The target is an HTH tetR-type domain-containing protein from Micrococcales.

Target sequence: MAAHVAETAFELFADRGYESTTVDDICTAAGISRSSFFRYFPTKEQALLSRVIGFGEEMREALEKRPDDEAPWTALRRSLDPLLAIYSTDPERAMRVAQMLTGTQALAVHHATKVASWRNTLGPEVSRRLGKESDDPRDPRPGALIAATFGYLDAAVAAWSQGDGAQPLATVLDRAMAAIGSDTA

Starting binder sequence: MEEDFRDFLQYVEDGIEEERTEEFAADAIVPFEQAGRLVEAAGGIDPAIVQRLADVYQQAKELYEELKNQ

Folding the sequences together gives this model.
């Protein structure tokens, strides 16, 4: 129920704008009472944060489905596909999503929490693909791979948002990742 | 955020006064953890709202404890 409410809120924010969407709007769209909403979230900001953190589980599932012999870097790139899908709508909606995810006070002040949550969610599978039995915090490689992957995503979103949205975000991301691989020239 | 906190607090206060069930009290205390984290992270929240959050949270916990012993 809480996940459904947070997903509904996110879609409304994307379709109508974050600032103009109220708790009552979310309740109407989700088919719930204000009492039910407030059982899960004290504010719409928390509903947004909950959904954003929740993309971590979708990325973990996508990562776990990747072939076991695939390089961890390649598997991580594919694990972003569920998150990238939220930007594959029409350009105006995609830009609202980008602005919401980079510009809201709740997400800005919770950036470290989001990053830590996603790192912890993805860490065990990345560690397994590096030949380890567990996600040992003393091994810097899982954290480094995950941080780099999201660093590329952040750079891609920033560059993409400066344009008119003509190129798919996934294409911009792949260009960013390829640039590092070709720097020996 | 502050407007939503006022609405959330009003919902809890009304239920404490009117509904007064163990289920309501148990449900009402759950989102206060989230509210506390938001207040701490955001900073600059009206001190009156912060105090009201603390007070109403305590009231909800007291109601829950009272009712679960029945």
């Amino acid at each position: 129920m809480a996940a459904h409410v947070a997903e509904t809120a996110f879609e409304l924010f994307a379709d109508r704008g974050y600032e103009s969407t109220t708790v009552d709007d979310i309740c109407t769209a989700a088919g719930i009472s204000r009492s039910s909403f407030f059982r899960y979230f004290p504010t719409k900001e928390q509903a947004l944060l909950s959904r954003v953190i929740g993309f971590g589980e979708e990325m973990r599932e996508a990562l776990e489905k990747r072939p076991d012999d695939e390089a961890p870097w390649t598997a991580l790139r594919r694990s972003l596909d569920p998150l990238l899908a939220i930007y594959s709508t029409d350009p105006e909606r995609a830009m609202r999503v980008a602005q919401m995810l980079t510009g809201t006070q709740a997400l800005a002040v919770h950036h470290a929490t989001k990053v830590a949550s996603w790192r912890n969610t993805l860490g065990p599978e990345v560690s397994r693909r590096l030949g380890k039995e567990s996600d040992d915090p003393r091994d810097p490689r899982p954290g480094a791979l995950i941080a780099a992957t999201f660093g590329y995503l952040d750079a891609a979103v920033a560059a993409w948002s400066q344009g008119d949205g003509a190129q798919p975000l996934a294409t911009v991301l792949d260009r960013a990742m390829a640039a590092i691989g070709s720097d020996t020239a | 955020m502050e407007e939503d906190f006022r609405d959330f607090l009003q919902y809890v206060e009304d239920g404490i006064e009117e509904e007064r069930t163990e289920e309501f009290a148990a449900d009402a205390i759950v989102p206060f953890e989230q509210a506390g984290r938001l207040v701490e992270a955001a900073g600059g929240i009206d001190p009156a709202i912060v105090q009201r959050l603390a007070d109403v949270y305590q009231q909800a916990k007291e109601l829950y404890e009272e009712l679960k012993n029945q």

All the structures and binding effects described here come from calculation rather than experiment.

The first mutant is F8->Y, in helix 1 of the binder, where the phenylalanine rests against the target's F38 and P42. This substitution is predicted to impair binding, and the starting design remains the current lead. The mutant cannot be placed reliably on the target, so its contacts are unknown. Tyrosine adds only a hydroxyl, which may find neither room nor a hydrogen-bond partner against these nonpolar rings.

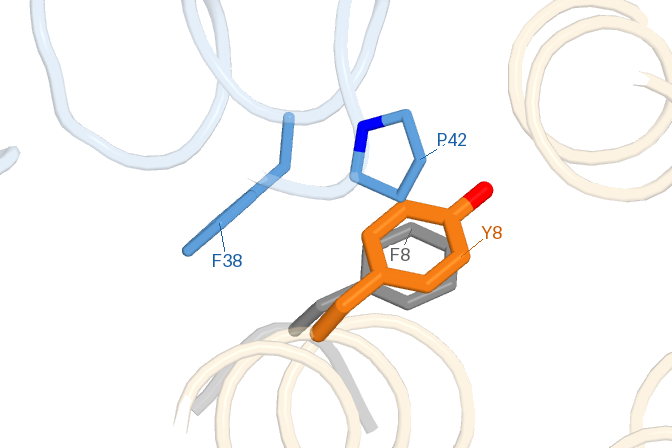
The F8->Y substitution beside target F38 and P42, with the old side chain in gray, the new one in orange and target residues in blue. Only one of the repeated predictions is pictured each time, with dashes for its possible hydrogen bonds; the text follows the consensus of the predictions, so the two can differ.

Next comes D4->Q, also in helix 1. The aspartate touches the target's T43 and hydrogen-bonds to the backbone of K44, while lying close to the like-charged E45. The calculation disfavors the glutamine and yields no dependable complex. Removing the charge should ease repulsion from E45, but a short carboxylate is well suited to accepting a backbone hydrogen bond, and that probably matters more.

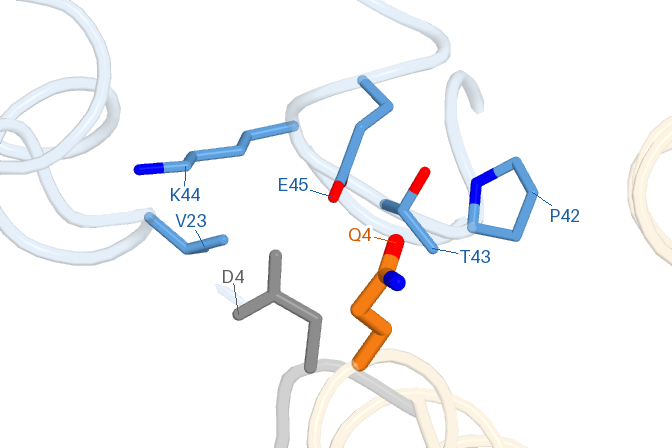
D4->Q with target V23, P42, T43, K44 and E45.

In helix 2 of the binder, A35->R replaces a methyl group that sits against the target's P42. The substitution is expected to hurt. The binding mode becomes uncertain, plausibly because a long, charged side chain cannot fit where alanine allows the helix to approach closely.

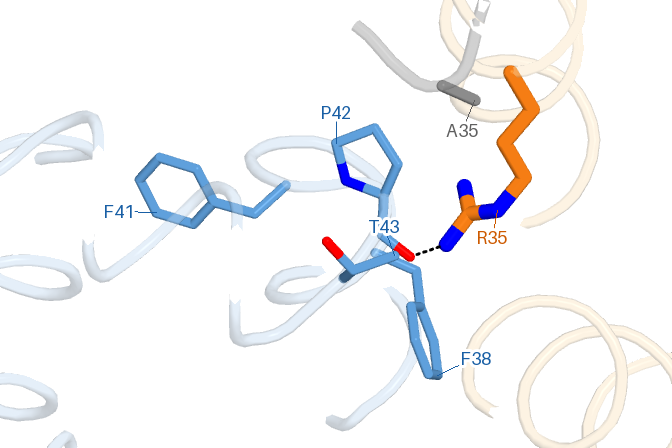
A35->R with target F38, F41, P42 and T43.

Y11->R exchanges a helix 1 tyrosine that lies over the target's S35 and F38. Arginine is predicted to be deleterious, and no trustworthy arrangement emerges. It gives up an aromatic partner for F38 and may also bring positive charge too near the target's R34 and R39.

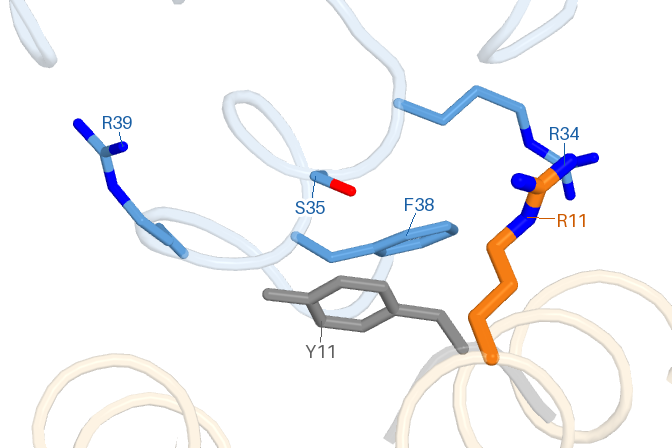
Y11->R, overlaid on the earlier design's pose, with target R34, S35, F38 and R39.

The next mutant combines M1->Y and Y11->V. The binder's N-terminal methionine touches the target's E45 and hydrogen-bonds to it through its own backbone, while Y11 covers S35 and F38. Together the substitutions are disfavored, and the complex is too uncertain to interpret. Either could be responsible, although losing the ring at position 11 would fit the arginine result.

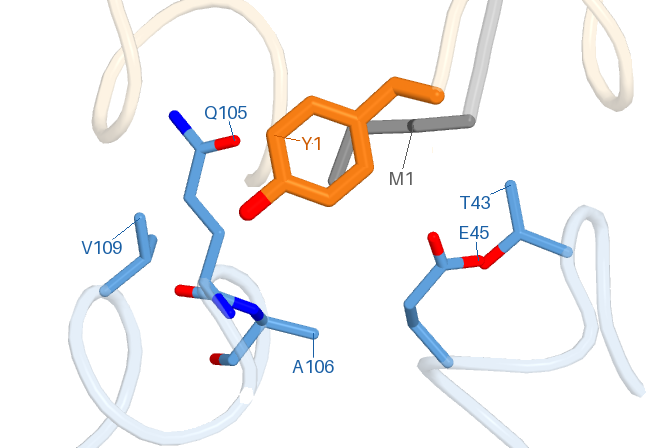
M1->Y, from the mutant that also carries Y11->V, with target T43, E45, Q105, A106 and V109.

Q34->N and A41->I are made together. The binder's Q34, in helix 2, hydrogen-bonds to the target's Y40 backbone and to Q46, and lies against P42 and Q46. Its A41, in the following loop, touches the target's V109 and H110. The pair is predicted to impair binding and leaves the binder without a well-defined position. Asparagine may be too short for the hydrogen bonds, or isoleucine too bulky for the loop; this mutant cannot separate the two.

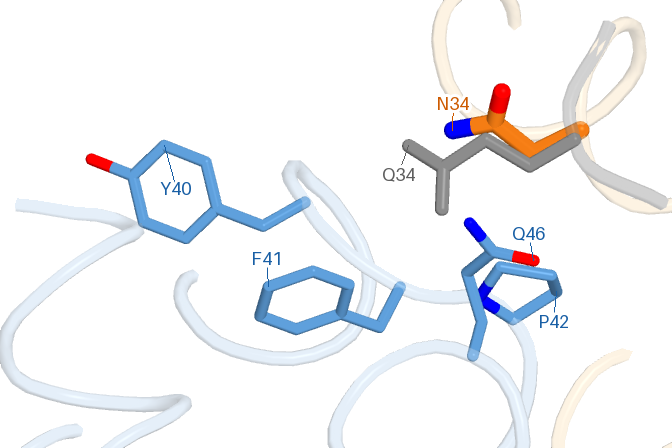
Q34->N, from the mutant that also carries A41->I, with target Y40, F41, P42 and Q46.

A41->P alters only that loop alanine, next to the target's V109 and H110. The calculation favors it, and this mutant becomes the current lead. Proline touches the same residues, so new partners do not explain the gain. Its ring restricts the backbone and may hold the loop in a suitable shape.

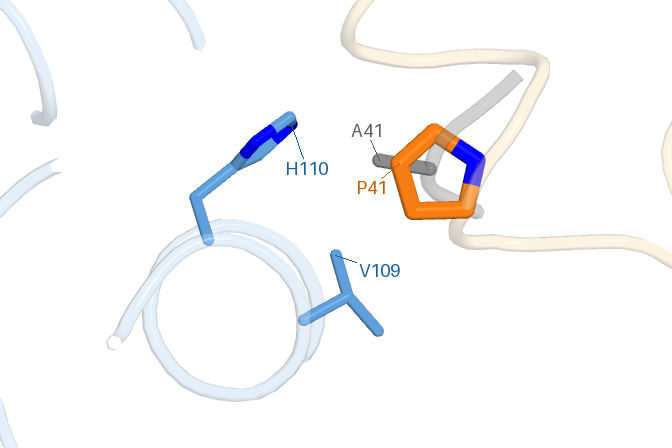
A41->P with target V109 and H110.

On this background, D4->E lengthens the acid that bonds to the target's K44 backbone, and A42->Q replaces a loop alanine that only grazes the target's Q105 and V109. This combination is expected to hurt badly, and it gives no reliable model of the complex. The extra methylene at position 4 could misplace the carboxylate, but a contribution from the glutamine cannot be excluded.

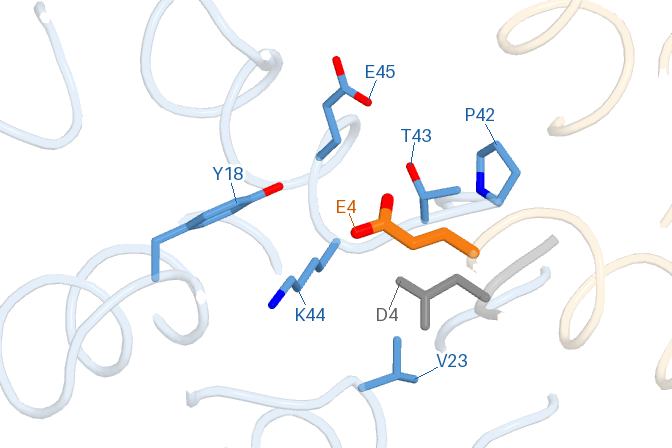
D4->E, from the mutant that also carries A42->Q, with target Y18, V23, P42, T43, K44 and E45.

P31->V changes a proline within binder helix 2 that, in the current lead, makes only marginal contact with the target's F38, R39, Y40 and P42. Binding is predicted to improve greatly, and the mutant becomes the current lead. Valine settles against the target's Y40, F41 and P42, apparently filling space that proline left open. It also restores a backbone NH, which may steady the helix.

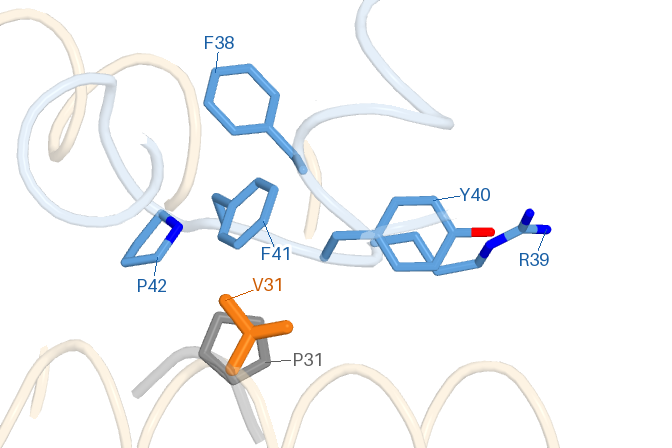
P31->V with target F38, R39, Y40, F41 and P42.

M1->A trims the terminal methionine that rests on the target's E45. The substitution is predicted to be deleterious. The backbone hydrogen bond to E45 survives but the packing disappears, suggesting that the methionine side chain makes a contribution of its own.

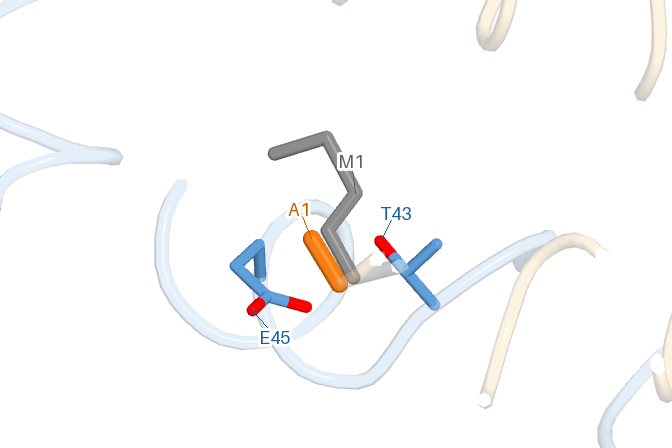
M1->A with target T43 and E45.

A42->F puts a ring in the binder loop, where alanine now just brushes the target's V109. It is predicted to be neutral and is not kept. Phenylalanine reaches the target's Q105, A106 and V109, and the binder's L38 gains a backbone hydrogen bond to H110. However, L38 stops packing against H110, and the binder's Q34 loses touch with the target's P42. These gains and losses may cancel.

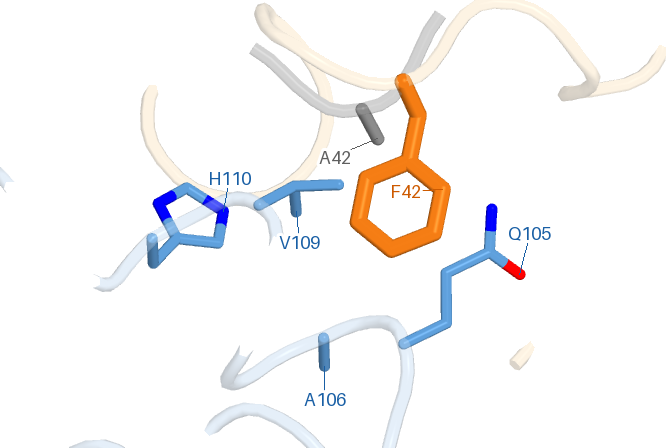
A42->F with target Q105, A106, V109 and H110.

M1->K places a positive side chain where methionine meets the target's E45. The calculation strongly disfavors it. Lysine does form a salt bridge with E45, and the binder's L38 also reaches that residue, but the backbone hydrogen bond from position 1 is lost and the binder's P41 leaves V109 and H110. An exposed salt bridge seems poor compensation for those losses.

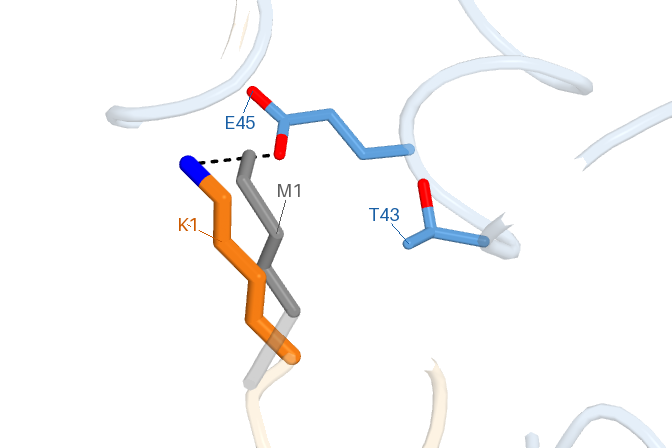
M1->K with target T43 and E45.

The next mutant pairs F5->L with A42->F. The binder's F5, in helix 1, contacts the target's P42 and T43, while A42 has just its slight contact with V109. The pair is expected to help, and both substitutions pass into the current lead. Leucine keeps only the T43 contact, and phenylalanine makes the same gains and losses as before. The binder's L38 now also lies against T43 and E45, perhaps because the smaller residue at position 5 lets it settle. Since A42->F alone was predicted to be neutral, F5->L appears to matter, either by itself or in cooperation with the new ring.

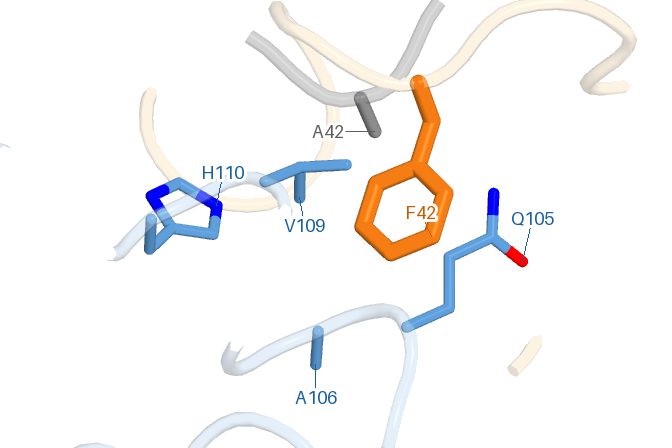
A42->F, from the mutant that also carries F5->L, with target Q105, A106, V109 and H110.

D4->W puts a large aromatic in place of the aspartate that touches the target's T43 and bonds to the K44 backbone. It is predicted to impair binding severely, and no credible docking remains. Tryptophan cannot accept that hydrogen bond and probably crowds the site. Along with the glutamine and glutamate mutants, this suggests that the position needs a short acceptor.

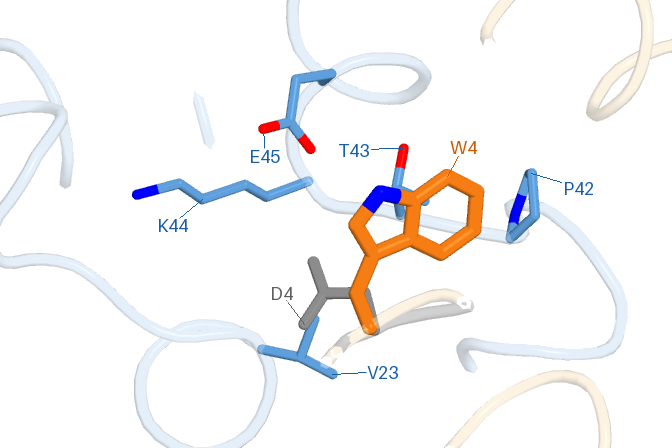
D4->W, overlaid on the earlier design's pose, with target V23, P42, T43, K44 and E45.

D27->E lengthens a helix 2 acid that forms a salt bridge with the target's R39. The calculation shows little difference, and the current lead keeps aspartate. Glutamate makes the same salt bridge, presumably because the flexible arginine can meet an acid of either length.

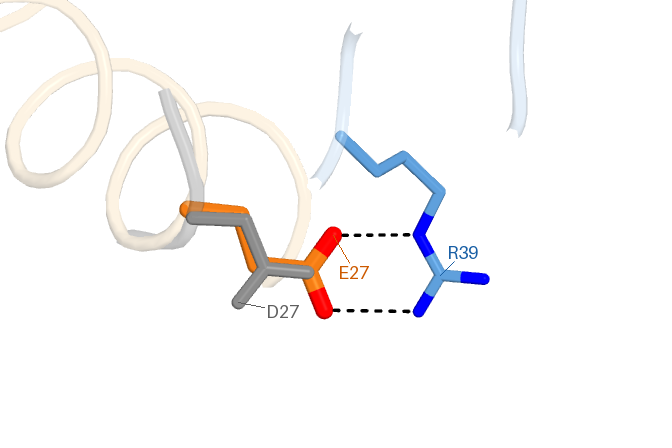
D27->E with target R39.

P41->A and F42->H alter the binder loop together. The proline contacts the target's V109 and H110, and the phenylalanine contacts Q105, A106 and V109. The combination is predicted to be neutral and is not carried forward. Alanine retains only V109, while histidine touches V109 and E45 and hydrogen-bonds to the latter. Elsewhere, the binder's Q34 regains the target's P42, but M1 no longer packs against E45 and L38 loses its bond to H110. The new interactions may offset those surrendered, though neither substitution can be judged separately.

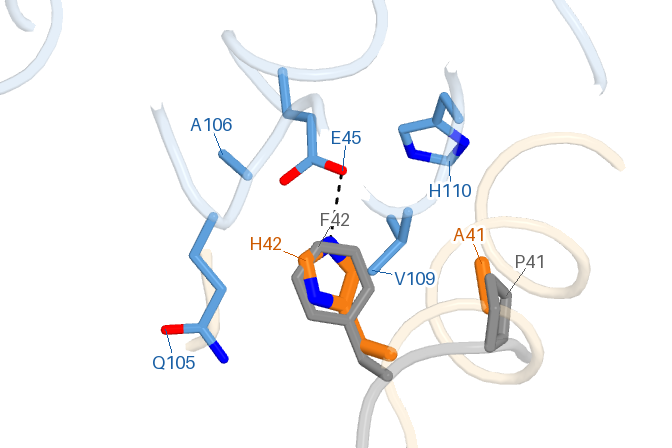
P41->A and F42->H with target E45, Q105, A106, V109 and H110.

F42->W enlarges the binder ring lying against the target's Q105, A106 and V109. This is expected neither to help nor to hurt, so phenylalanine stays. Tryptophan keeps those partners, reaches E45 and adds a backbone hydrogen bond with Q105, while the binder's M1 picks up T43. The added contacts do not explain the unchanged outcome, and they show that touching more of the target need not improve a prediction.

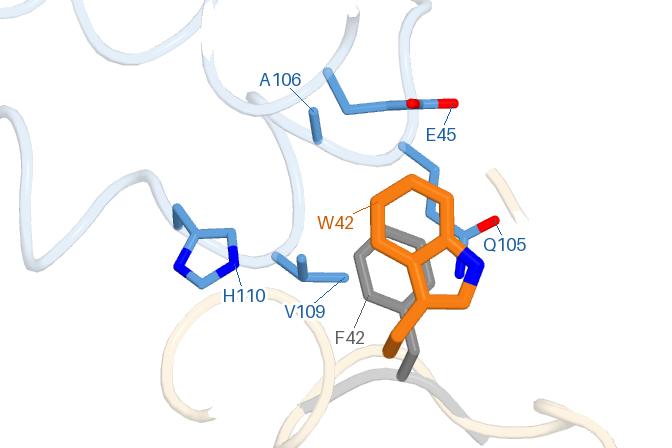
F42->W with target E45, Q105, A106, V109 and H110.

Q34->W replaces the binder glutamine that hydrogen-bonds to the target's Y40 backbone and rests against Q46. The substitution is predicted to be highly deleterious. Tryptophan lies against the target's F41 and Q46, but the hydrogen bond is gone. Its loss probably leaves a backbone group without a partner, a cost that extra nonpolar contact does not repay.

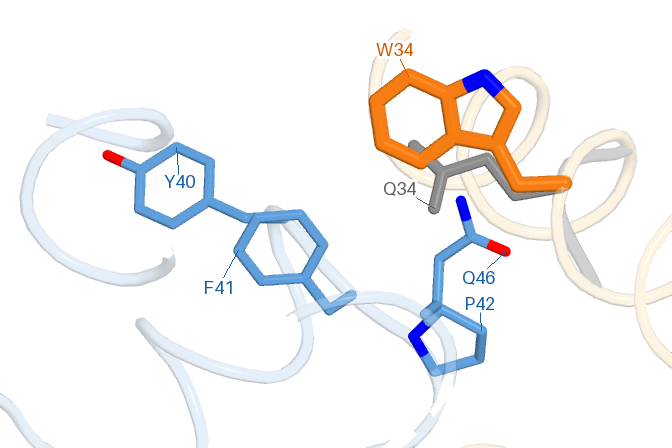
Q34->W with target Y40, F41, P42 and Q46.

The best design overall carries F5->L, P31->V, A41->P and A42->F. It has a confidently modelled interface and is predicted to bind far better than the starting design.

Final binder sequence: MEEDLRDFLQYVEDGIEEERTEEFAADAIVVFEQAGRLVEPFGGIDPAIVQRLADVYQQAKELYEELKNQ

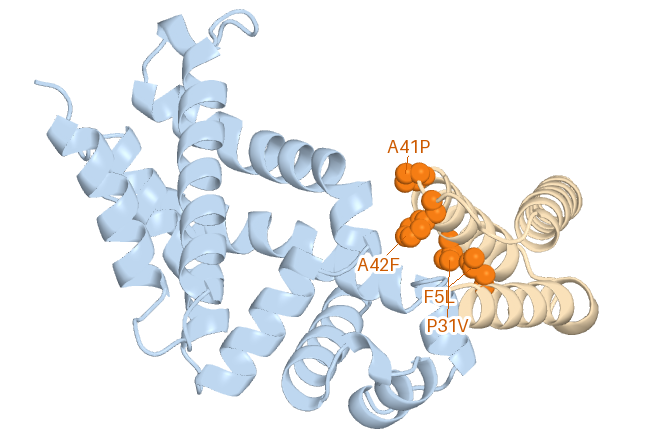
The final complex, with the target in pale blue, the binder in pale orange and the side chains that differ from the start as orange spheres.

The predictions favor a binder that covers the target's stretch from R34 to Q46 with closely fitted side chains. They favor aromatics at binder positions 8 and 11 against F38, with phenylalanine preferred to tyrosine at 8, and a small residue at 35 against P42. The largest predicted gain comes from valine at 31, against the target's Y40, F41 and P42. Two polar residues appear to anchor the binder to the target backbone: aspartate at 4 for K44, and glutamine at 34 for Y40. Around them, binder acids pair with the target's arginines, D7 with R34, and E23 and D27 with R39, with either acid tolerated at 27.

Near the target's T43 and E45, the calculation favors methionine at binder position 1 and, at least alongside F42, leucine at 5. The binder loop meets the target's Q105, A106, V109 and H110, where proline at 41 is favored and position 42 accepts several side chains. The predictions argue against lengthening D4, putting arginine at 11 or 35, and trading a hydrogen bond involving the backbone for bulk or for a salt bridge.